Engineer: The target is a transcriptional regulator from Eubacteriales, possibly a single domain of it.

Target sequence: MNNLFRQMLICEKKIHQIKLDSIQDDFNQNEWIIMNSLYEVQVEKVLENDAMKHPGVRCLAEMMQCTPPMISKILRGLEKKDMITRSMDQQDKRNVQVTLTEFGKEKVKEGRIVLAAYTDQIVKRFGEEKLGQIIDFMNEFYEVSKEVMNDMNTENN

Starting minibinder sequence: MDSFEEFEDLIEKNGNAPYGNFLLKILKSLKRRMKRKGISSEEKERIEEILSFWKFFYLMFFPP

Modelled complex:
């Protein structure tokens, strides 16, 4: 394996190791994922099905690939922080519906602002021109990689 | 490849996609809204903002 190729892969992995928990205090990673998902379906209304306005514990468990007890624990913590409310579905008692509070909606917006500020500071300190050059080189690298792959597949056929 | 197709491909090819099916549903809904006749410039811009956020969010929390 070429050493420069390996070093490039390591750099890529380092960039993805950003700990967002350390730049805001309101949510750990699982809470943040759940809160943002609820925000999109309930505030931004990105799904057409009304049943998805209030996803239940089972839906969240499937989405997060977590056990129902684990999701219930996370939701209890969010409810204690006044981020959500839970209500029983009158037609299916096993379907606990989850709704953002107004406080929860504001905390999602605040967290998004903090995240945007973090990335804006990286771009500002590093420099837009340098970042643009990195993006151009990464795209060129990707195109070369596709060309090599296609050439090798054509030669084998 | 448009910005929806590129992101959909990324989600489908991610070996760890515990969230992928939910996002694919969101993307399909956003694509349908974007293609509606009479869609306002404000709604188009809002859809692009939502898409931009989820691309960033997905890449940050579910790296390939």
């Amino acid at each position: 394996m070429n050493n420069l190729f390996r070093q490039m892969l390591i750099c890529e992995k380092k960039i993805h190791q950003i700990k967002l928990d350390s730049i805001q205090d309101d949510f750990n990673q699982n809470e943040w994922i759940i809160m943002n998902s609820l925000y999109e379906v309930q505030v931004e209304k990105v799904l057409e099905n009304d049943a998805m306005k209030h996803p239940g514990v089972r839906c969240l468990a499937e989405m997060m690939q977590c056990t129902p007890p684990m999701i219930s624990k996370i939701l209890r913590g969010l409810e204690k922080k006044d981020m959500i409310t839970r209500s029983m579905d009158q037609q299916d008692k096993r379907n606990v519906q989850v709704t953002l509070t107004e406080f929860g909606k504001e905390k999602v917006k605040e967290g998004r602002i903090v995240l945007a500020a973090y990335t804006d500071q990286i771009v500002k300190r590093f420099g837009e021109e340098k970042l643009g050059q990195i993006i151009d080189f990464m795209n060129e690298f990707y195109e070369v990689s596709k060309e090599v792959m296609n050439d090798m597949n054509t030669e084998n056929n | 490849m448009d910005s929806f197709e590129e992101f959909e491909d990324l989600i489908e090819k991610n070996g760890n996609a515990p969230y992928g099916n939910f996002l694919l549903k969101i993307l399909k809904s956003l694509k349908r809204r974007m293609k509606r006749k009479g869609i306002s410039s404000e709604e188009k811009e809002r859809i692009e903002e939502i898409l931009s956020f989820w691309k960033f969010f997905y890449l940050m929390f579910f790296p390939p």

Analyst: All structures and binding effects here are computed, and experiments would have to confirm them.

Engineer: Take A17Q+I26L+R33W. Binder A17 has no steady contact, I26 rests on target V46 and L47, and R33 hydrogen-bonds to target K45's backbone. Would the complex be more or less stable?

Analyst: Much less stable, by prediction, with no reliable binding pose. Tryptophan lacks arginine's charge and flexible reach, which may matter beside this target loop, though the three effects can't be separated.

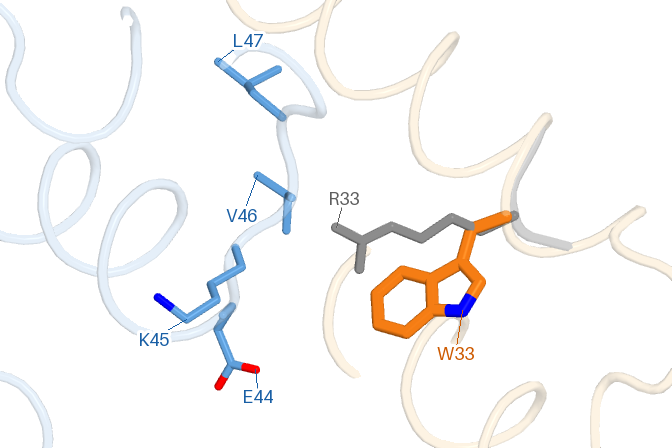
R33W overlaid on the earlier pose near target K45 and V46, with the old side chain gray, the new one orange and target residues blue. These views use one predicted model apiece and draw its polar contacts as dashes; some don't hold up in repeat predictions, and the text doesn't count them.

Engineer: Next is F22L+R32Y+I50Y. Binder F22 sits against target S37, V41, L47 and M63, I50 touches target E44, and R32 has no regular partner. Does this variant retain less affinity than the starting design?

Analyst: Yes, far less is predicted, and its placement is uncertain. Leucine may underfill the ring's mostly hydrophobic site, while tyrosine may crowd binder position 50.

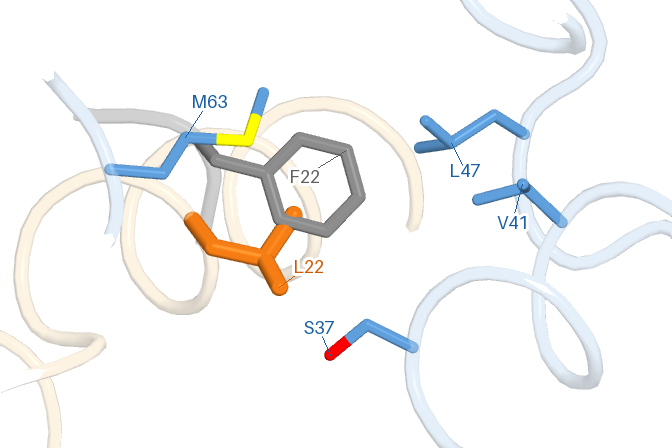
F22L beside target S37, V41, L47 and M63.

Engineer: Binder W54 lies against target N36, S37 and E40, hydrogen-bonding to E40, and P63 touches target H16. Does W54R+P63T reduce affinity?

Analyst: Yes, it reduces predicted affinity, and no dependable pose emerges. Arginine could in principle pair with target E40, but a complementary charge evidently isn't enough in this combination.

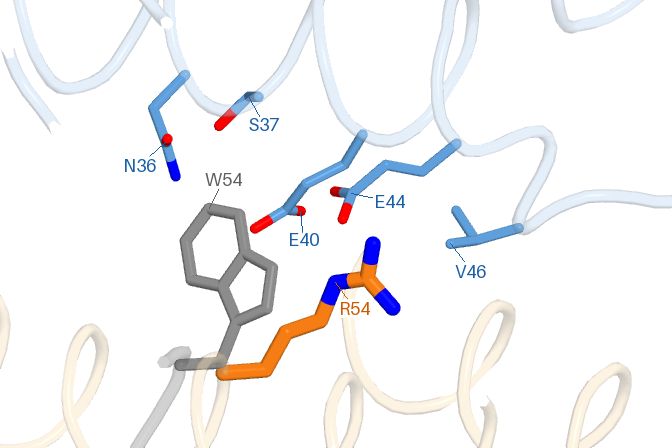
W54R near target N36, S37 and E40.

Engineer: Binder S29 hydrogen-bonds to target V46's backbone, F57 contacts target W32, I33 and N36, and R32 has no steady contact. With S29H+R32E+F57L, would stability rise or fall?

Analyst: It falls sharply in the prediction, leaving the binding geometry unresolved. Histidine may be too bulky to approach the target backbone as serine does, but the other substitutions could also contribute.

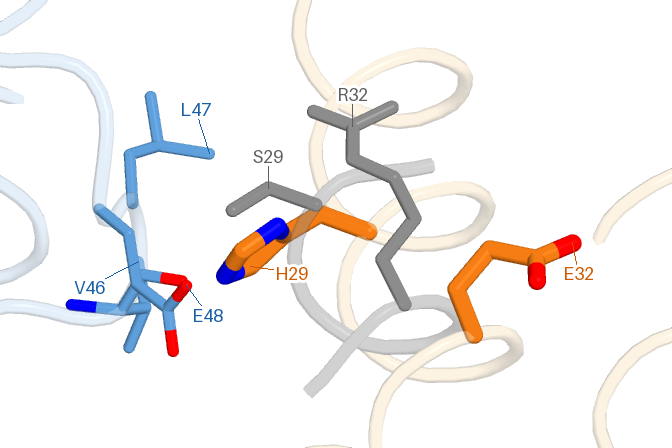
S29H and R32E with target V46, L47 and E48.

Engineer: F22L+R32M again replaces the binder ring against target S37, V41, L47 and M63, along with the uninvolved arginine. Does it retain less affinity?

Analyst: Yes, far less is expected, with no convincing pose. That strengthens the suspicion that binder position 22 needs its ring, although both F22L variants also remove R32.

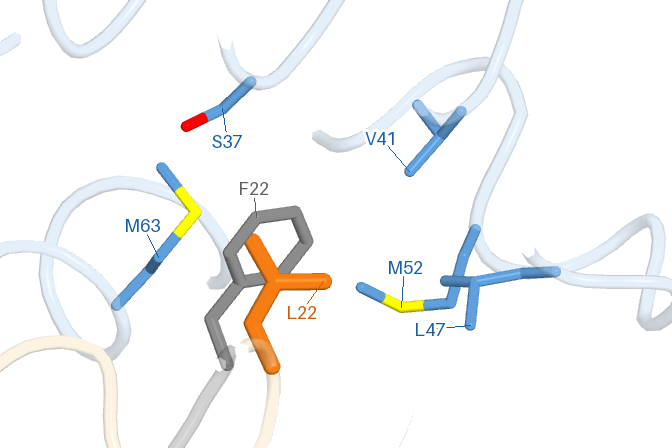
F22L among target V41, L47, M52 and M63.

Engineer: Does I26K+R32K reduce affinity? Binder I26 covers target V46 and L47, while R32 stays clear of the interface.

Analyst: Yes, predicted affinity drops steeply, and the binder has no clear placement. R32K preserves the charge, so the likelier cause is putting lysine against the target's hydrophobic loop residues.

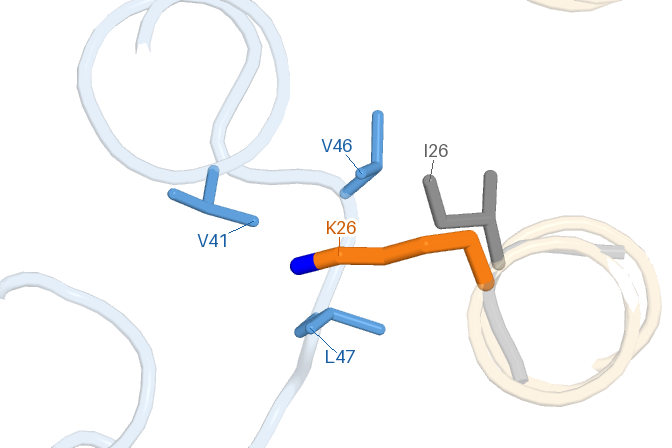
I26K overlaid on the earlier pose near target V41, V46 and L47.

Engineer: Binder Y19 touches target I33 and M63 and hydrogen-bonds to S37, and F53 leans on target N36 and R112. Would Y19E+F53P make the complex more or less stable?

Analyst: Far less stable, as modelled, without a trustworthy pose. Glutamate brings charge to a partly hydrophobic patch, and proline probably disrupts the binder's third helix. Either could be enough.

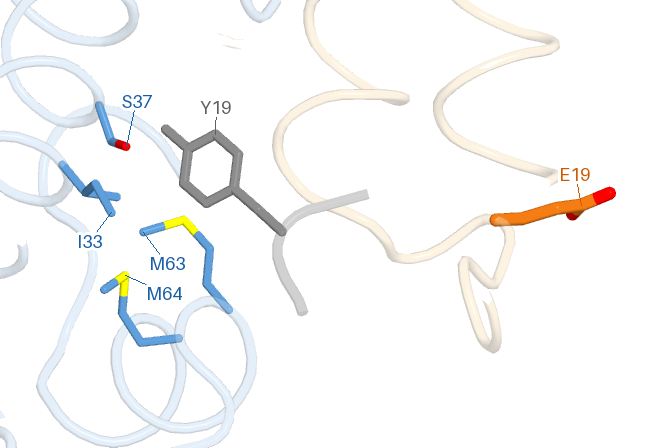
Y19E overlaid on the earlier pose near target I33, S37 and M63.

Engineer: I26V+F53Q changes the binder's contacts with target V46 and L47, and with N36 and R112, respectively. Does it retain less affinity?

Analyst: Yes, much less is predicted, and the pose is unsettled. Valine is a carbon shorter and glutamine lacks the flat ring, so packing may thin at both sites.

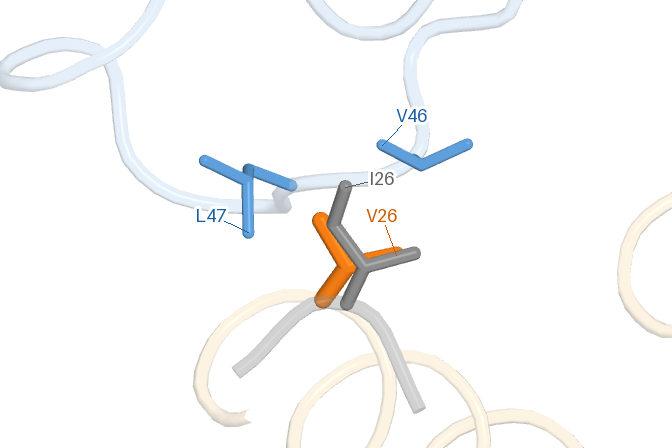
I26V beside target V46 and L47.

Engineer: Binder I50 rests on target E44, and L59 makes no lasting contact. Does I50F+L59T reduce affinity?

Analyst: Yes, greatly, according to the prediction, which gives no firm pose. As with I50Y, a ring may not fit here. Threonine also favors helices less than leucine does.

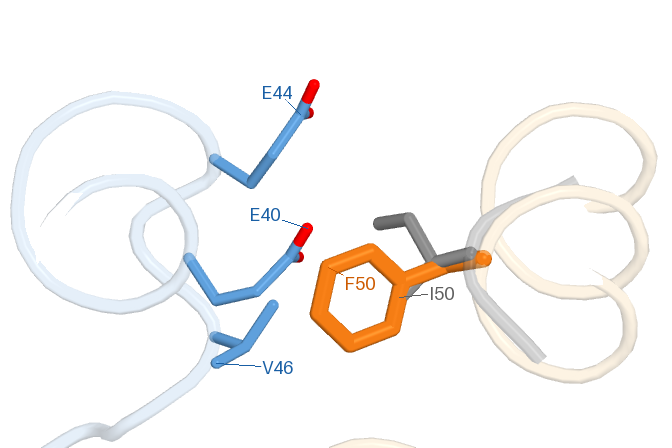
I50F overlaid on the earlier pose near target E40, E44 and V46.

Engineer: What would F22Q+F57N do to stability? Binder F22 meets target S37, V41, L47 and M63, and F57 meets target W32, I33 and N36.

Analyst: The complex is predicted to be far less stable, with no credible arrangement. Polar amides replace two rings, probably sacrificing hydrophobic burial on two binder helices at once.

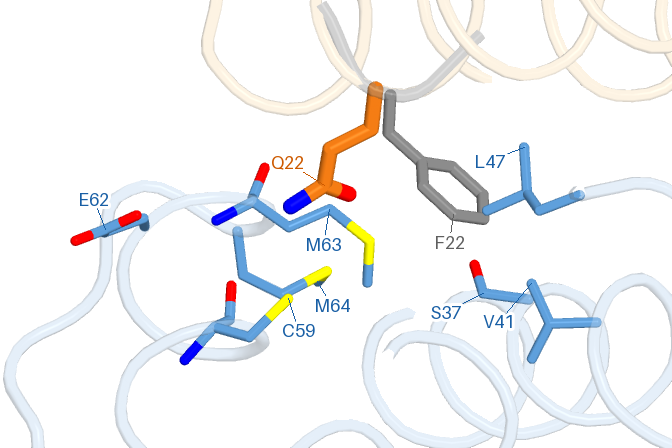
F22Q overlaid on the earlier pose near target V41, L47 and M63.

Engineer: Now E49D+W54T. Binder E49 has no steady partner, while W54 contacts target N36 and S37 and hydrogen-bonds to E40. Does it retain less affinity?

Analyst: No, it is predicted to hold more, and it becomes the current lead. Binder T54 keeps a hydrogen bond to target E40, and D49 makes no steady contact. Binder Y19 switches its hydrogen bond from target S37 to E40, and P18 and S29 gain packing, although R46 loses its salt bridge to target E44. The smaller threonine may let the binder settle differently, but D49's share is unknown.

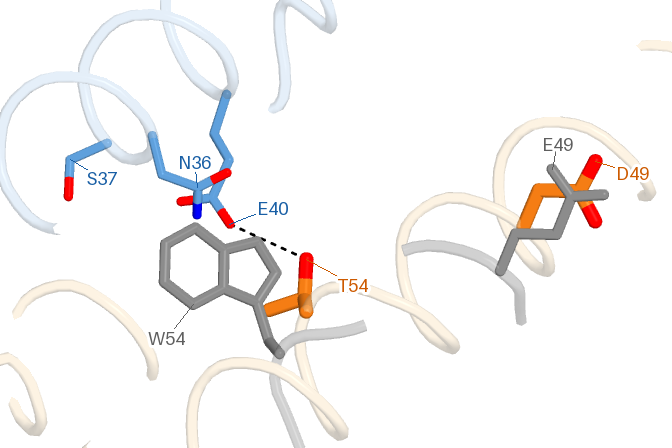
W54T and E49D with target N36, S37 and E40.

Engineer: In the current lead, binder R46 hydrogen-bonds to target E44's backbone, F57 touches target W32, I33 and N36, and F61 touches target L20, Q29, W32 and L115. Does R46E+F57H+F61Y reduce affinity?

Analyst: Yes, the computed loss is large, and no pose is well supported. Glutamate could be repelled by target E44, and histidine makes a hydrophobic contact more polar. No single substitution can be blamed.

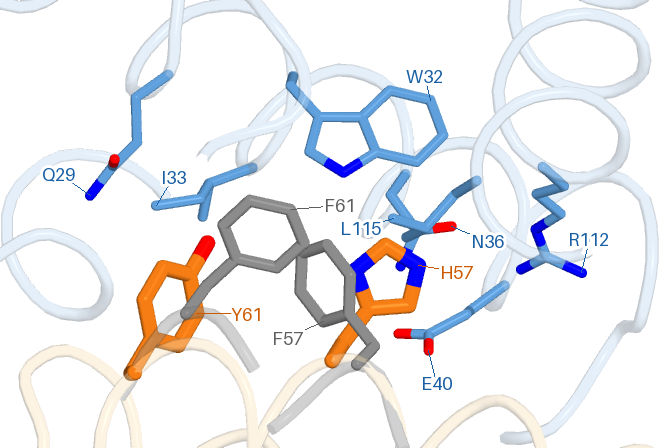
F61Y and F57H overlaid on the earlier pose near target Q29, W32, I33 and N36.

Engineer: Binder L23 has no steady contact, F57 lies on target W32, I33 and N36, and M60 touches target I18. With L23A+F57I+M60F, would the complex be more or less stable?

Analyst: More stable, by prediction, so this is now the current lead. Binder I57 touches only target W32, F60 reaches target L115 and Y118, and A23 stays out of contact. Binder F22, I26 and I50 gain packing on target M52, E40 and V46, respectively. The new ring plausibly suits that hydrophobic patch, but the gain belongs to all three substitutions together. Binder position 57 evidently needn't be aromatic.

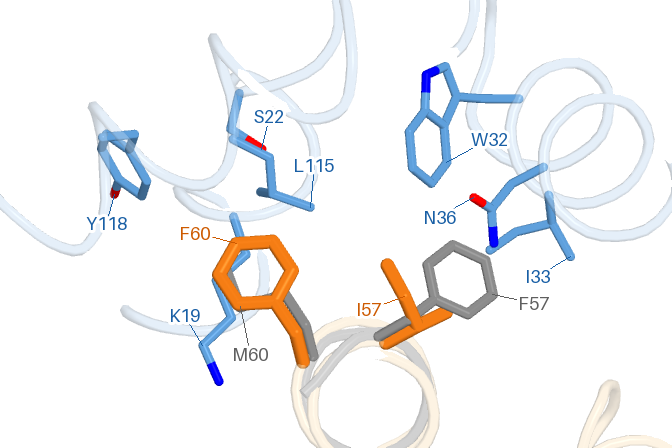
F57I and M60F near target W32, L115 and Y118.

Engineer: Binder L30 touches target V46, F61 contacts target Q29, W32, I33 and L115, and F62 rests on target I33. Does L30F+F61L+F62Y retain less affinity than the current lead?

Analyst: Yes, far less is predicted. Binder F30 still meets target V46, but L61 loses target W32 and L115, and Y62 only grazes target I33. Contacts gained elsewhere don't compensate, which suggests the packing around the binder's C-terminal end matters.

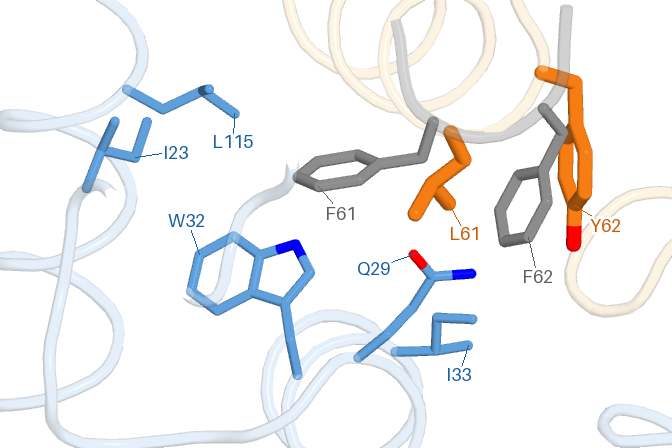
F61L and F62Y near target Q29, W32, I33 and L115.

Engineer: Does N16L+R36Q+F60L reduce affinity? Binder N16 makes a backbone hydrogen bond with target Q65, R36 forms a salt bridge with target E48, and F60 covers target L115 and Y118.

Analyst: Yes, it heavily reduces predicted affinity, and the pose becomes unreliable. Glutamine cannot keep the salt bridge, and leucine offers less surface than phenylalanine, so both ends of the interface may suffer.

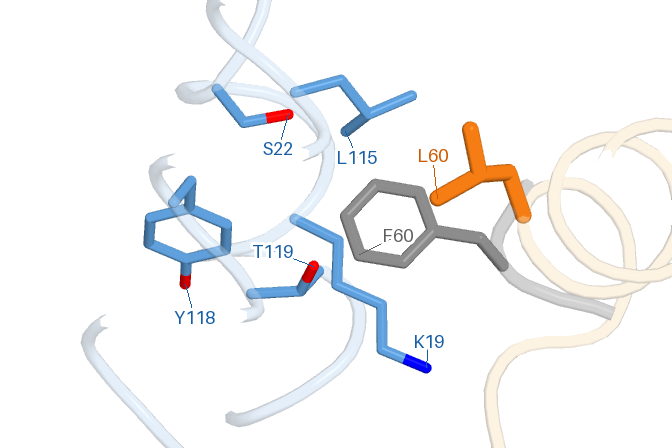
F60L overlaid on the earlier pose near target L115 and Y118.

Engineer: Consider N16K+I26L. Binder N16 has that backbone bond with target Q65, and I26 now lies against target E40 and V46. Would the complex be more or less stable?

Analyst: Much less stable, as computed. Binder K16 hardly reaches target Q65. L26 keeps both partners, but binder L30 loses target V46 and R33 loses a salt bridge to target E48. Leucine's different branching may shift the helix, though changing N16 could equally disturb the preceding loop.

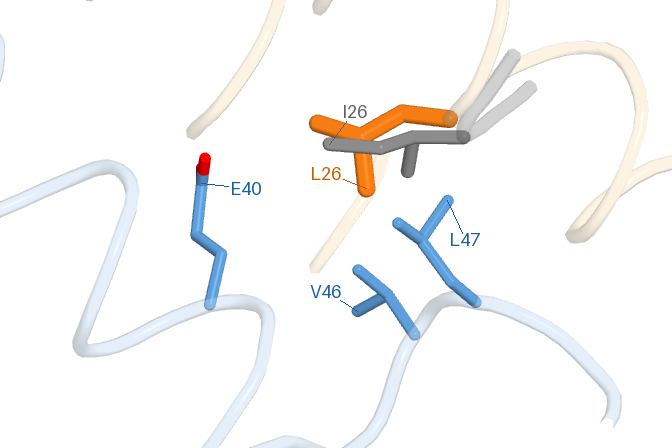
I26L beside target E40, V46 and L47.

Engineer: Binder R36 pairs with target E48, T54 hydrogen-bonds to target E40, and L59 has no steady partner. Does R36F+T54Y+L59M retain less affinity?

Analyst: Yes, much less is expected, with no dependable placement. Phenylalanine gives up the charge pair, and tyrosine restores bulk at binder position 54. Since tryptophan was accommodated there originally, size alone may not explain the drop.

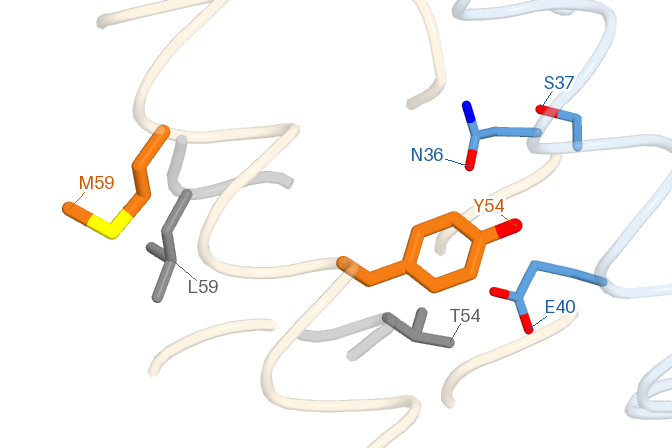
T54Y and L59M with target N36, S37 and E40.

Engineer: Binder F4 makes no regular contact, and F61 sits against target Q29, W32, I33 and L115. Does F4L+F61Y reduce affinity?

Analyst: No, it raises predicted affinity and becomes the current lead. Binder Y61 trades target L115 for L20, keeps the other partners and adds a hydrogen bond to target W32, while L4 remains out of contact. Binder A17 and I50 lose contacts with target Q65 and V46. A ring bearing a hydroxyl plausibly suits this partly polar site, though F4L may contribute. The earlier loss with F61Y may therefore reflect its companions or that different background.

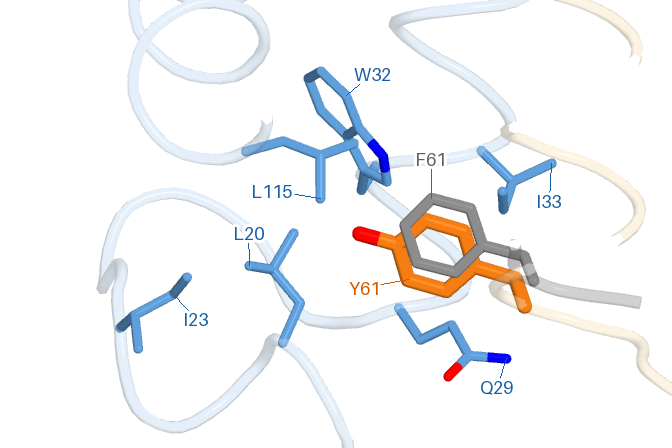
F61Y among target L20, Q29, W32 and I33.

Engineer: Binder I26 contacts target E40 and V46, L59 has no steady contact, and P63 touches target H16. Would I26V+L59V+P63V leave the complex more or less stable?

Analyst: Less stable, in the prediction. Binder V26 keeps only target V46, and neither V59 nor V63 holds a steady contact. Binder Y19 loses its hydrogen bond to target E40, and F56 and F60 lose target T119 and L115. Despite some gains elsewhere, the valines seem to loosen the fit.

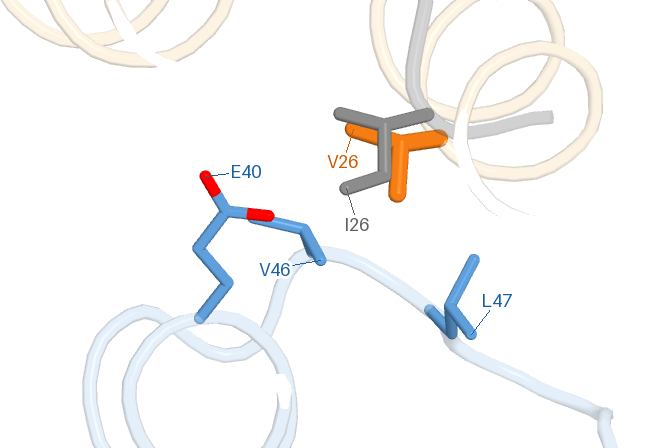
I26V beside target E40, V46 and L47.

Engineer: Which design comes out best overall?

Analyst: The one carrying E49D+W54T, L23A+F57I+M60F and F4L+F61Y. Its predicted binding is far better than the starting design's, and its interface is modelled with confidence.

Final sequence: MDSLEEFEDLIEKNGNAPYGNFALKILKSLKRRMKRKGISSEEKERIEDILSFTKFIYLFYFPP

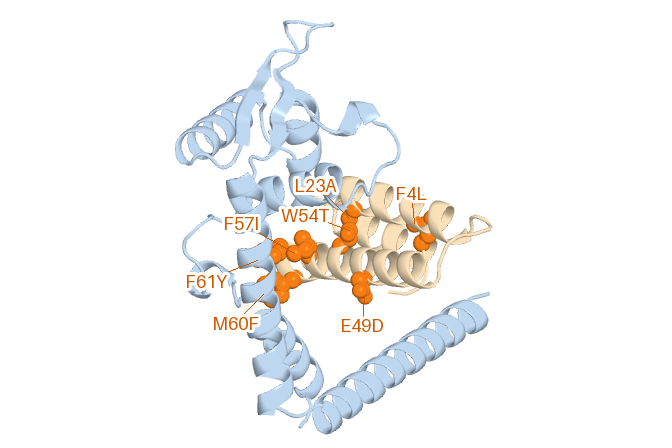
The final complex, with the target pale blue, the binder pale orange and side chains that differ from the start as orange spheres.

Engineer: What does this target want from a binder?

Analyst: The predictions favor hydrophobic packing edged with polar contacts. On the binder's second helix, that means F22 against target S37, V41 and M63, with I26 and L30 on target V46. Small S29 bonds to that loop's backbone, and binder R33 and R36 pair with target E48. Target E40 takes hydrogen bonds from binder Y19 and the compact T54.

Along the third helix and tail, they favor binder I50 on target E44, F53 on target R112, F56 and F60 around target L115, and Y61 packing and hydrogen-bonding with target W32. Binder F62 and P63 cover target I33 and H16.

They disfavor shrinking the binder rings at 22, 60 and 61, replacing I26 even conservatively, adding rings at 50, putting polar groups at 57 or proline within a helix, and removing the arginines facing target E44 and E48. Every variant combines substitutions, so each single-position preference remains an inference.